Sequence variants of a minibinder against the aspartate carbamoyltransferase regulatory chain

A histidine flanked by hydrophobic residues on a β-strand marks the site considered here, on the regulatory chain of aspartate carbamoyltransferase from Thermoplasma acidophilum. Nothing is measured in the laboratory: all structures are predicted, and each effect is judged from the computed interface.

Target sequence: MEKTLRISKIRDGTVIDHVPSGKGIRVIGVLGVHEDVNYTVSLAIHVPSNKMGFKDVIKIENRFLDRNELDMISLIAPNATISIIKNYEISEKFQVELPSRLIGVLKCKNQNCITNTREPVESEFEIVSKHPLVIRCVYCERTMGEKDIFT

Starting minibinder, 84 residues: MKQYTFVIQIQFTKDAPPSALIYVEDDDQGIATLRAGNADEIIAQLREQIANPDVAEEAREDLRELLEMIKKKQAAVEELRRRQ

Co-folded model of the target and the binder:
Amino acid sequence: MEKTLRISKIRDGTVIDHVPSGKGIRVIGVLGVHEDVNYTVSLAIHVPSNKMGFKDVIKIENRFLDRNELDMISLIAPNATISIIKNYEISEKFQVELPSRLIGVLKCKNQNCITNTREPVESEFEIVSKHPLVIRCVYCERTMGEKDIFT
Amino acid sequence: MKQYTFVIQIQFTKDAPPSALIYVEDDDQGIATLRAGNADEIIAQLREQIANPDVAEEAREDLRELLEMIKKKQAAVEELRRRQ
């Protein structure tokens, strides 16, 4: 029997479910700052889950995620389920997918990389390892770990 | 060890300081509610629970990470406002 969380139903927004327990805080950390609108972020930590033992769940009122945010979430919680809520109903429900390449979502730590110049070249990384998380810039070949990505 | 869930709701309001409501839920009796009004109160409440030996170490570790995230978000908002 699953416990009912004391989080109000959302009218419009996003639910991020099936986040590994302890990772929900990092998911919130990759969300952009939106000072000009009122919104609520609800984080439920250590929720009982039949599939995972325990999970984290995030509910975001009045906000939808862009591709960059979804890509960053897939790095943290590759099996997470996204529910898009509109007018109190699920409008769309899908599992995040880890892309083969991360394009335009991160800045390379090498300040001399061509992607950090005024040239019109977007950053692009390939994923070298998922656990531990390691990505490599396709241009300068420098690698980045979790501290480089999420600081 | 009892099961626990922490629920954090952070409300961002354009013209007011952020506020939060923090709960602890367990298997036996439902909801224990911790109430906080602003970021400083959220931080104080988290520090109290982190220091509480009756809270499981795994939960205290989650709360330490949450505390650092809240402090980072608070600092980032402050920095953006200074640059405007």
């Amino acid at each position: 029997m699953e416990k009912t969380l004391r989080i109000s139903k959302i009218r419009d927004g996003t639910v991020i479910d099936h986040v590994p327990s302890g990772k929900g805080i990092r998911v919130i950390g990759v969300l952009g700052v939106h000072e000009d609108v009122n919104y609520t972020v609800s984080l439920a930590i250590h929720v009982p889950s039949n599939k995972m033992g325990f999970k984290d769940v995030i509910k975001i009122e009045n906000r939808f995620l862009d591709r960059n945010e979804l890509d960053m979430i897939s790095l943290i919680a590759p099996n997470a389920t996204i529910s898009i809520i509109k007018n109190y109903e699920i409008s769309e429900k899908f599992q995040v997918e880890l892309p083969s390449r991360l394009i335009g979502v991160l800045k390379c730590k090498n300040q001399n990389c061509i992607t950090n110049t005024r040239e019109p070249v977007e950053s692009e990384f390939e994923i070298v390892s998922k656990h531990p998380l390691v990505i490599r810039c396709v241009y300068c070949e420098r690698t980045m770990g979790e501290k480089d990505i999420f600081t | 060890m009892k099961q626990y869930t922490f629920v954090i709701q952070i409300q961002f309001t354009k013209d007011a300081p952020p506020s939060a409501l923090i709960y602890v839920e367990d298997d036996d009796q439902g909801i224990a509610t911790l109430r906080a009004g602003n970021a400083d109160e959220i931080i104080a409440q988290l520090r109290e629970q982190i220091a509480n030996p009756d809270v499981a170490e795994e939960a205290r570790e989650d709360l330490r990470e949450l505390l650092e995230m809240i402090k980072k978000k608070q600092a980032a908002v402050e920095e953006l406002r200074r640059r405007q």

Each step mutates the incumbent, the best design so far, and is compared with it. Mutations always refer to the binder.

Step 1 introduces I10F and Q11L in the first strand, and the variant ranks lower than the start. Both mutations add hydrophobic bulk, but neither design is placed reliably on the target, so contacts cannot explain the loss.

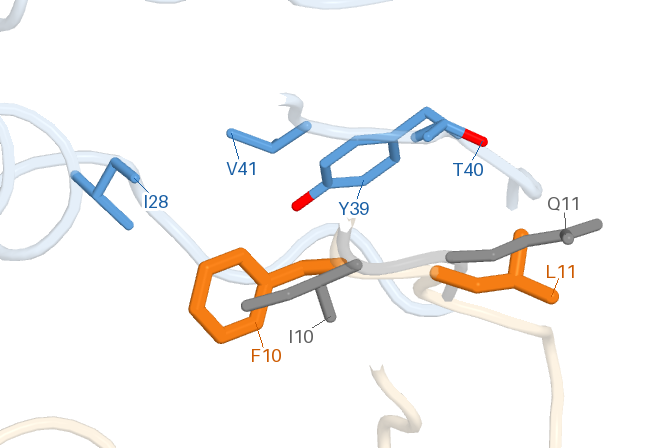
I10F and Q11L, with old side chains in gray and new ones in orange, are shown with target I28, Y39, T40 and V41 in blue. In every panel, a dashed line is a polar contact in that particular model; the description keeps to bonds found in a majority of the models.

Step 2 pairs D26W in a loop with I31Q in the third strand, and predicted affinity is essentially unchanged. Trading an acid for an aromatic ring and a hydrophobic group for an amide leaves the binding mode unresolved.

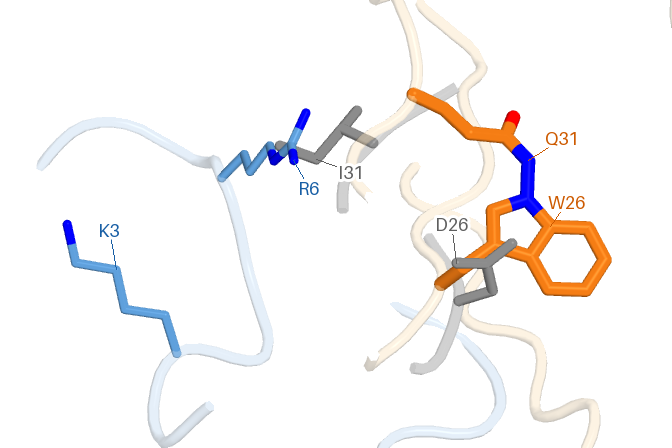
I31Q and D26W are shown with target K3 and R6.

Step 3 combines E25R, D62N and K73Y, and ranks level with the start. Reversing a charge in the second strand and removing charges from the second helix still yields no dependable placement.

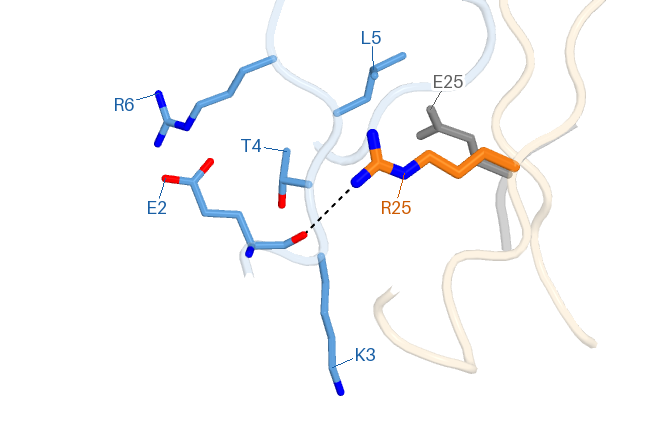
E25R is shown with target residues E2 through R6.

Step 4, with Q3L, F12V and T33Y, underperforms in silico. The mutations fall in a loop, the first strand and the third strand, respectively, and the uncertain model gives no basis for blaming any one.

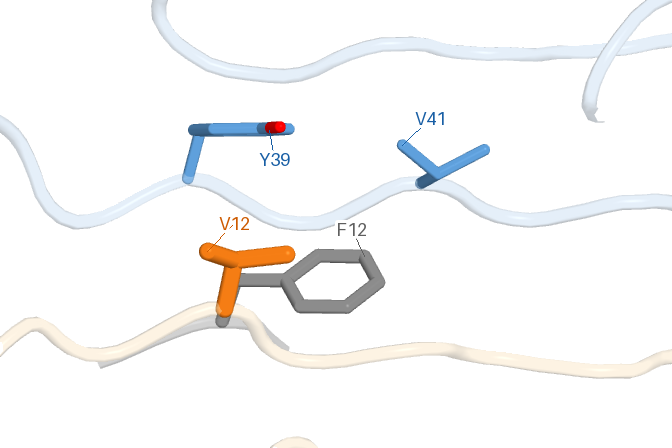
F12V is shown with target Y39 and V41.

Step 5 makes I10M in the first strand and E65H in the second helix, with no appreciable change in rank. Methionine keeps position 10 hydrophobic, but its contacts remain unknown.

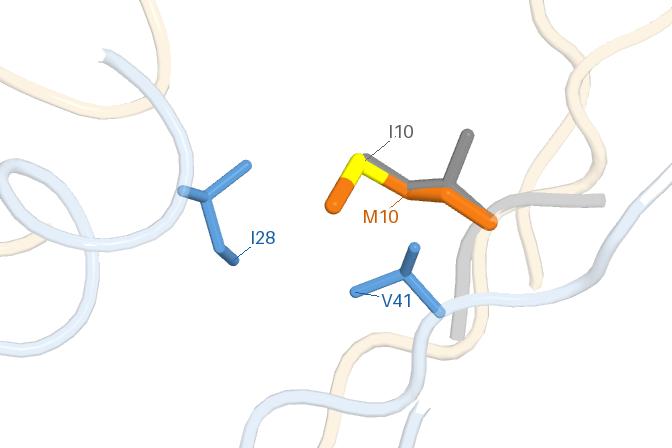
I10M is shown with target I28 and V41.

Step 6 tries F12W and K14Q, and the result is probably a predicted loss. The strand gains a larger ring and the following loop loses a charge, again with no reliable geometry to interpret. The start remains the incumbent.

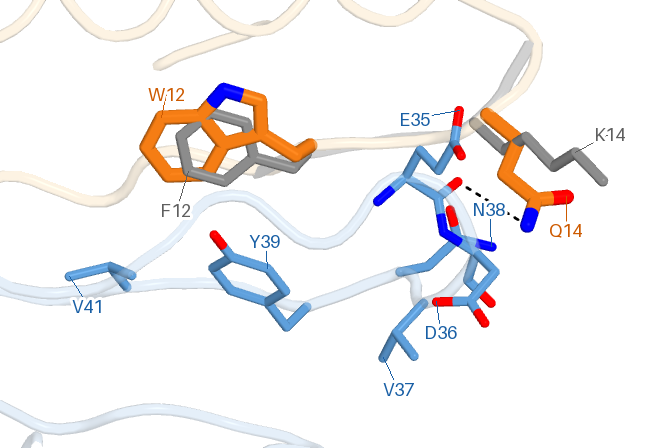
K14Q and F12W are shown with target E35 through Y39 and V41.

Step 7 makes F6Y in the first strand, and predicted affinity increases greatly. The binder now takes a defined position, with Y6 lying against target I45 and their backbones hydrogen bonded. Phenylalanine could form the same backbone bond, so the contacts do not explain the value of the added hydroxyl, though it may suit a partly exposed position. F6Y is carried forward.

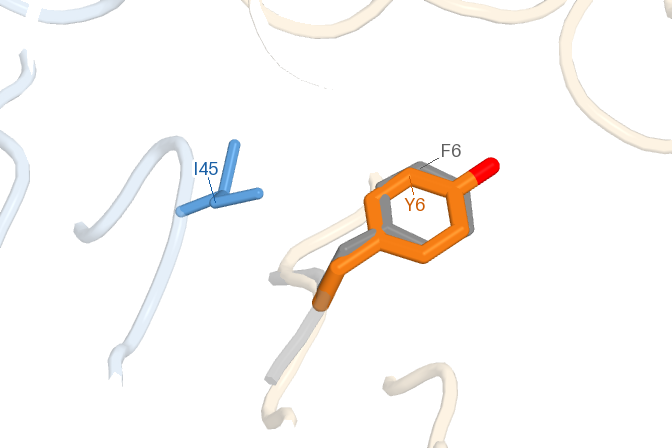
F6Y is shown with target I45.

Step 8 places A59R and D62V in the second helix, and the modelled interaction gets much weaker. In the incumbent, A59 rests against target H46, while D62 hydrogen bonds to the backbone of target G22, G24 and I25 at the start of a helix. Such sites expose amide groups that suit a carboxylate. Valine cannot accept those bonds, and arginine may crowd the histidine; either could explain why the variant has no reliable placement.

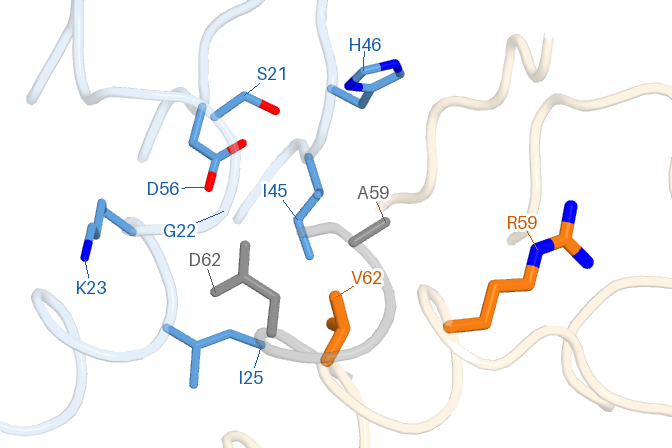
D62V and A59R are shown with target S21, G22, K23, I25, I45, H46 and D56.

Step 9, E65Y in the second helix, brings a large predicted loss. The glutamate touches target I25 and forms a salt bridge with target R26; tyrosine touches both but cannot pair charges. Binder Q11 also loses its hydrogen bond to target T40. The missing charge and the disturbed strand plausibly outweigh new contacts with target R6 and Y39.

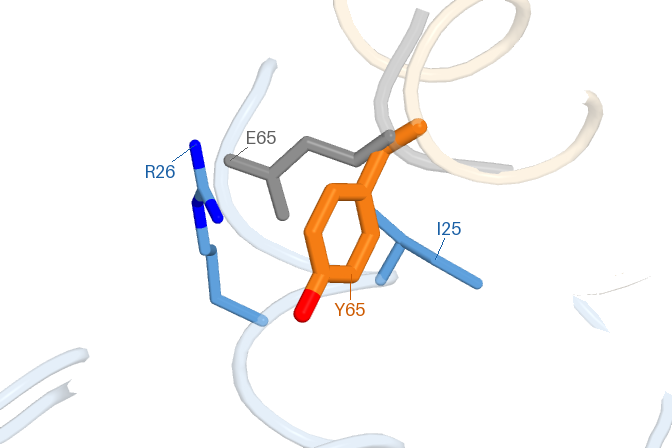
E65Y is shown with target I25 and R26.

Step 10 introduces T13P in the loop after the first strand, and ranks far lower. Either residue only grazes target N38, but nearby, binder Q11 loses its bond to target T40 and binder F12 leaves target V41. Proline's restricted backbone may distort the end of the strand in this particular sequence.

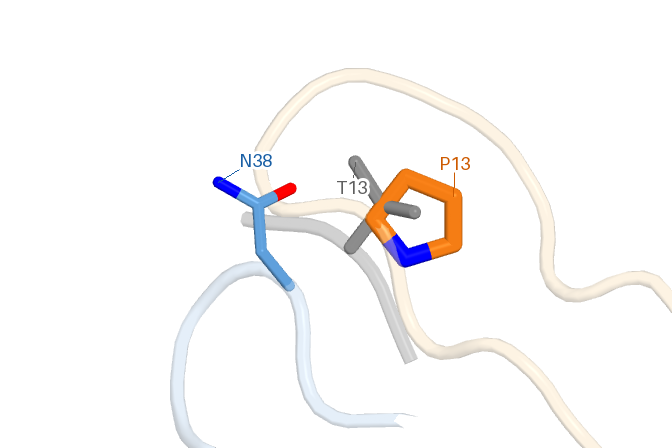
T13P is shown with target N38.

Step 11 combines E25Y and D62E, and outperforms the incumbent in silico. In the second strand, Y25 exchanges contact with target K3 for contact with target L5 and a hydrogen bond to the backbone of target R6. Binder T5, V7 and Y23 also engage this segment, although salt bridges to target K3 and R26 disappear. E62 preserves the aspartate's bonds and remains near the like charge of target D56. Closer packing around the target's N-terminal segment may account for the gain, but the mutations are not tested separately. Both are kept.

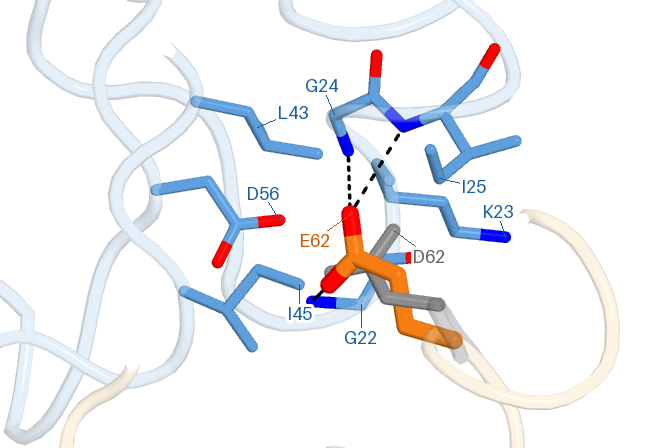
D62E is shown with target G22 through I25, L43, I45 and D56.

Step 12 makes F12W, T13P and P17E, and predicted affinity holds steady. W12 retains contact with target H34, leaves target V33 and V41, and moves its backbone bond from target Y39 to V37. P13 makes only glancing contact, and E17 none that persists. The cost of proline thus appears to depend on the surrounding sequence. The incumbent stands.

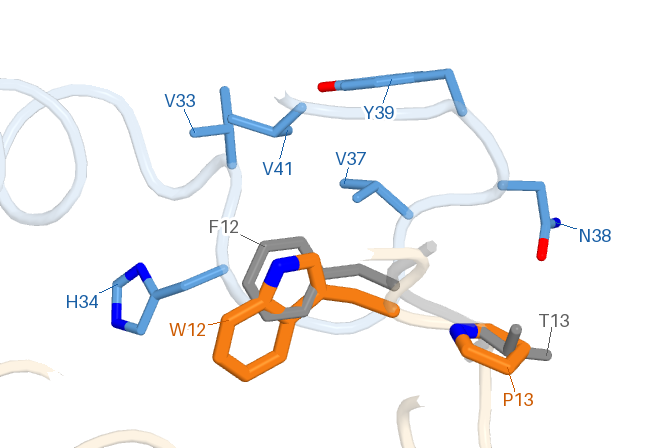
F12W and T13P are shown with target V33, H34, V37, N38, Y39 and V41.

Step 13, Q9K with A59V, ranks about the same and is not retained. K9 still meets target T40, and V59 still meets target H46. The salt bridges to target K3 and R26 return while binder A56 and E58 lose interactions with that histidine, changes that may offset each other.

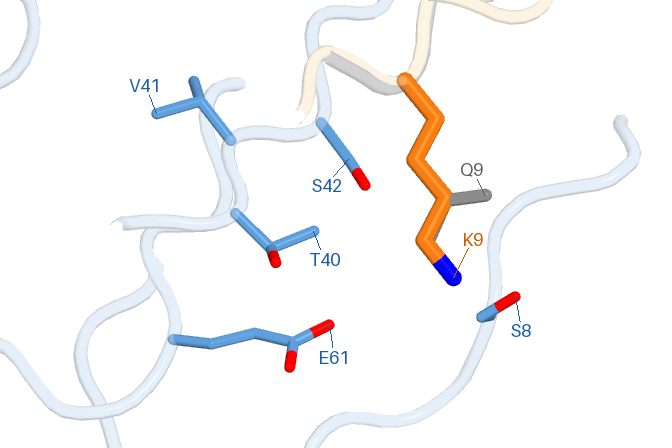
Q9K is shown with target S8, T40, V41, S42 and E61.

Step 14 puts T5E, V7W and I8Y in the first strand, and predicted affinity decreases sharply. The binder shifts: Y8 pairs with the backbone of target I45 instead of L43, displacing binder Y6, and W7 takes over T5's bond to the backbone of target H46. E5 ends up against target F54. The strand seems to slip by two residues, perhaps because the larger side chains do not fit the original register.

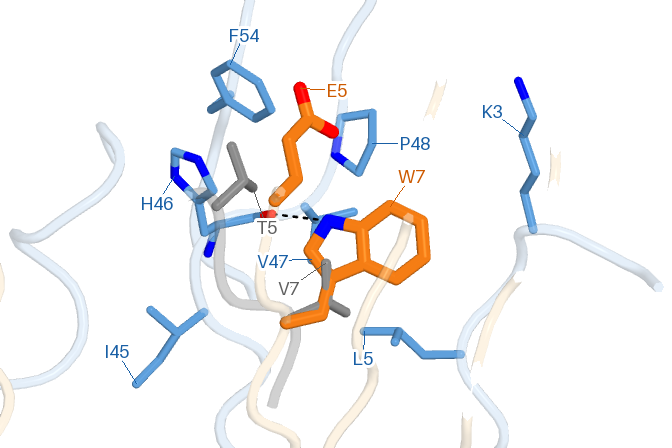
V7W and T5E are shown, with the old binder laid onto the new pose, beside target K3, L5, I45 through P48 and F54.

Step 15 introduces F12W, A56Q and E58I, for a slight predicted gain. W12 keeps phenylalanine's contacts with target V33, H34 and V41 and its backbone bond to target Y39. In a loop, Q56 adds a hydrogen bond to target H46. In the second helix, I58 gives up glutamate's bonds to target S21 and H46 and lies against target S21 and G22. No single mutation can be credited, and all three are carried forward.

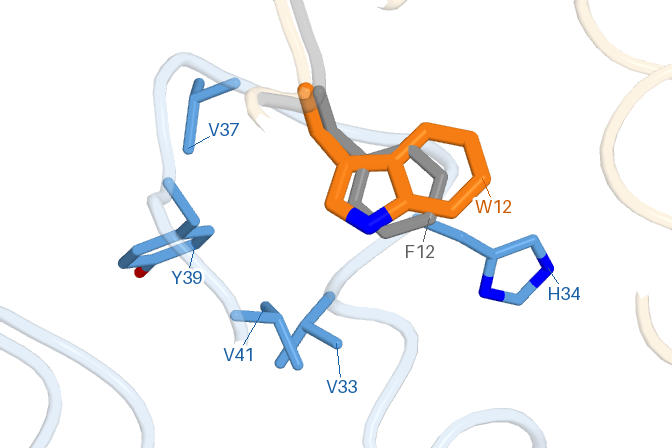
F12W is shown with target V33, H34, V37, Y39 and V41.

Step 16 applies Q3N, W12F and Q56A, and the modelled interaction is about as strong as before. Positions 3 and 56 lose their hydrogen bonds to target H46, F12 matches tryptophan's contacts, and binder D26 gains a salt bridge with target K3. The larger ring and the lost bonds appear dispensable or readily compensated. The incumbent is unchanged.

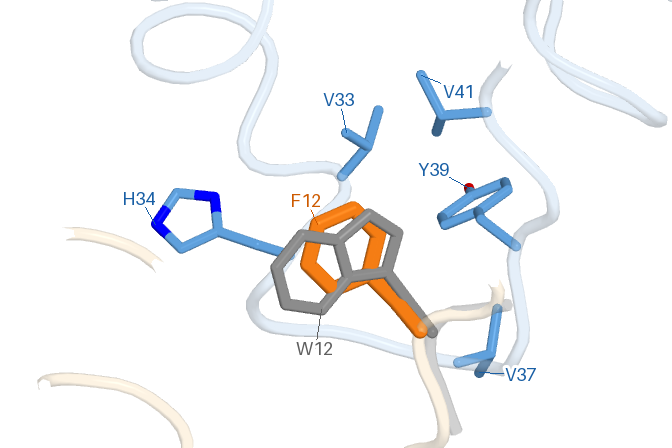
W12F is shown with target V33, H34, V37, Y39 and V41.

Step 17, with I10E and K73Q, underperforms by a wide margin in silico. In the incumbent, I10 pairs with the backbone of target V41, whereas K73 only brushes target H34 and E35; the variant cannot be placed reliably. A charge replacing a hydrophobic, strand-favoring residue is the likelier cause, though it is not isolated.

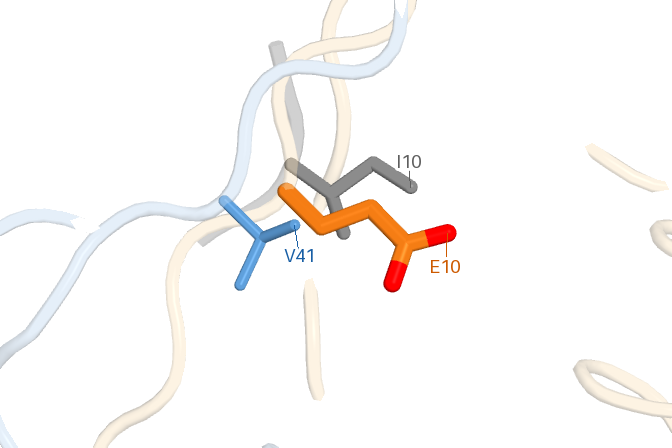
I10E is shown with target V41.

The best design overall is that of step 15, carrying F6Y, F12W, E25Y, A56Q, E58I and D62E. It ranks far higher than the start, and its interface is predicted with confidence.

Final sequence: MKQYTYVIQIQWTKDAPPSALIYVYDDDQGIATLRAGNADEIIAQLREQIANPDVQEIAREELRELLEMIKKKQAAVEELRRRQ

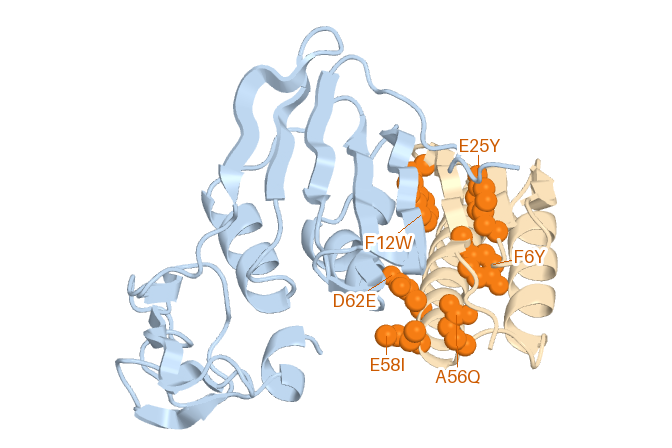
The final complex is shown with the target in pale blue, the binder in pale orange and side chains that differ from the start as orange spheres.

The predictions favor a binder that extends the target's β-sheet, pairing binder positions 6, 8, 10 and 12 with the backbone of target I45, L43, V41 and Y39. Tyrosine at 6 has the clearest individual support. A hydrophobic residue appears suitable at 10, and either phenylalanine or tryptophan at 12. On one flank, compact T5 and V7 join aromatic Y25 around target L5. On the other, an acid at 62 caps the target helix, while binder E65, L66 and M69 cover target I25 and I28. Extra hydrogen bonds to target H46 from positions 3 and 56 seem optional.

The predictions disfavor tyrosine in place of E65 and, in some sequence contexts, proline at 13. Combined mutations also argue, less directly, against a charge at 10, bulky replacements across 5, 7 and 8, and arginine at 59 together with valine at 62.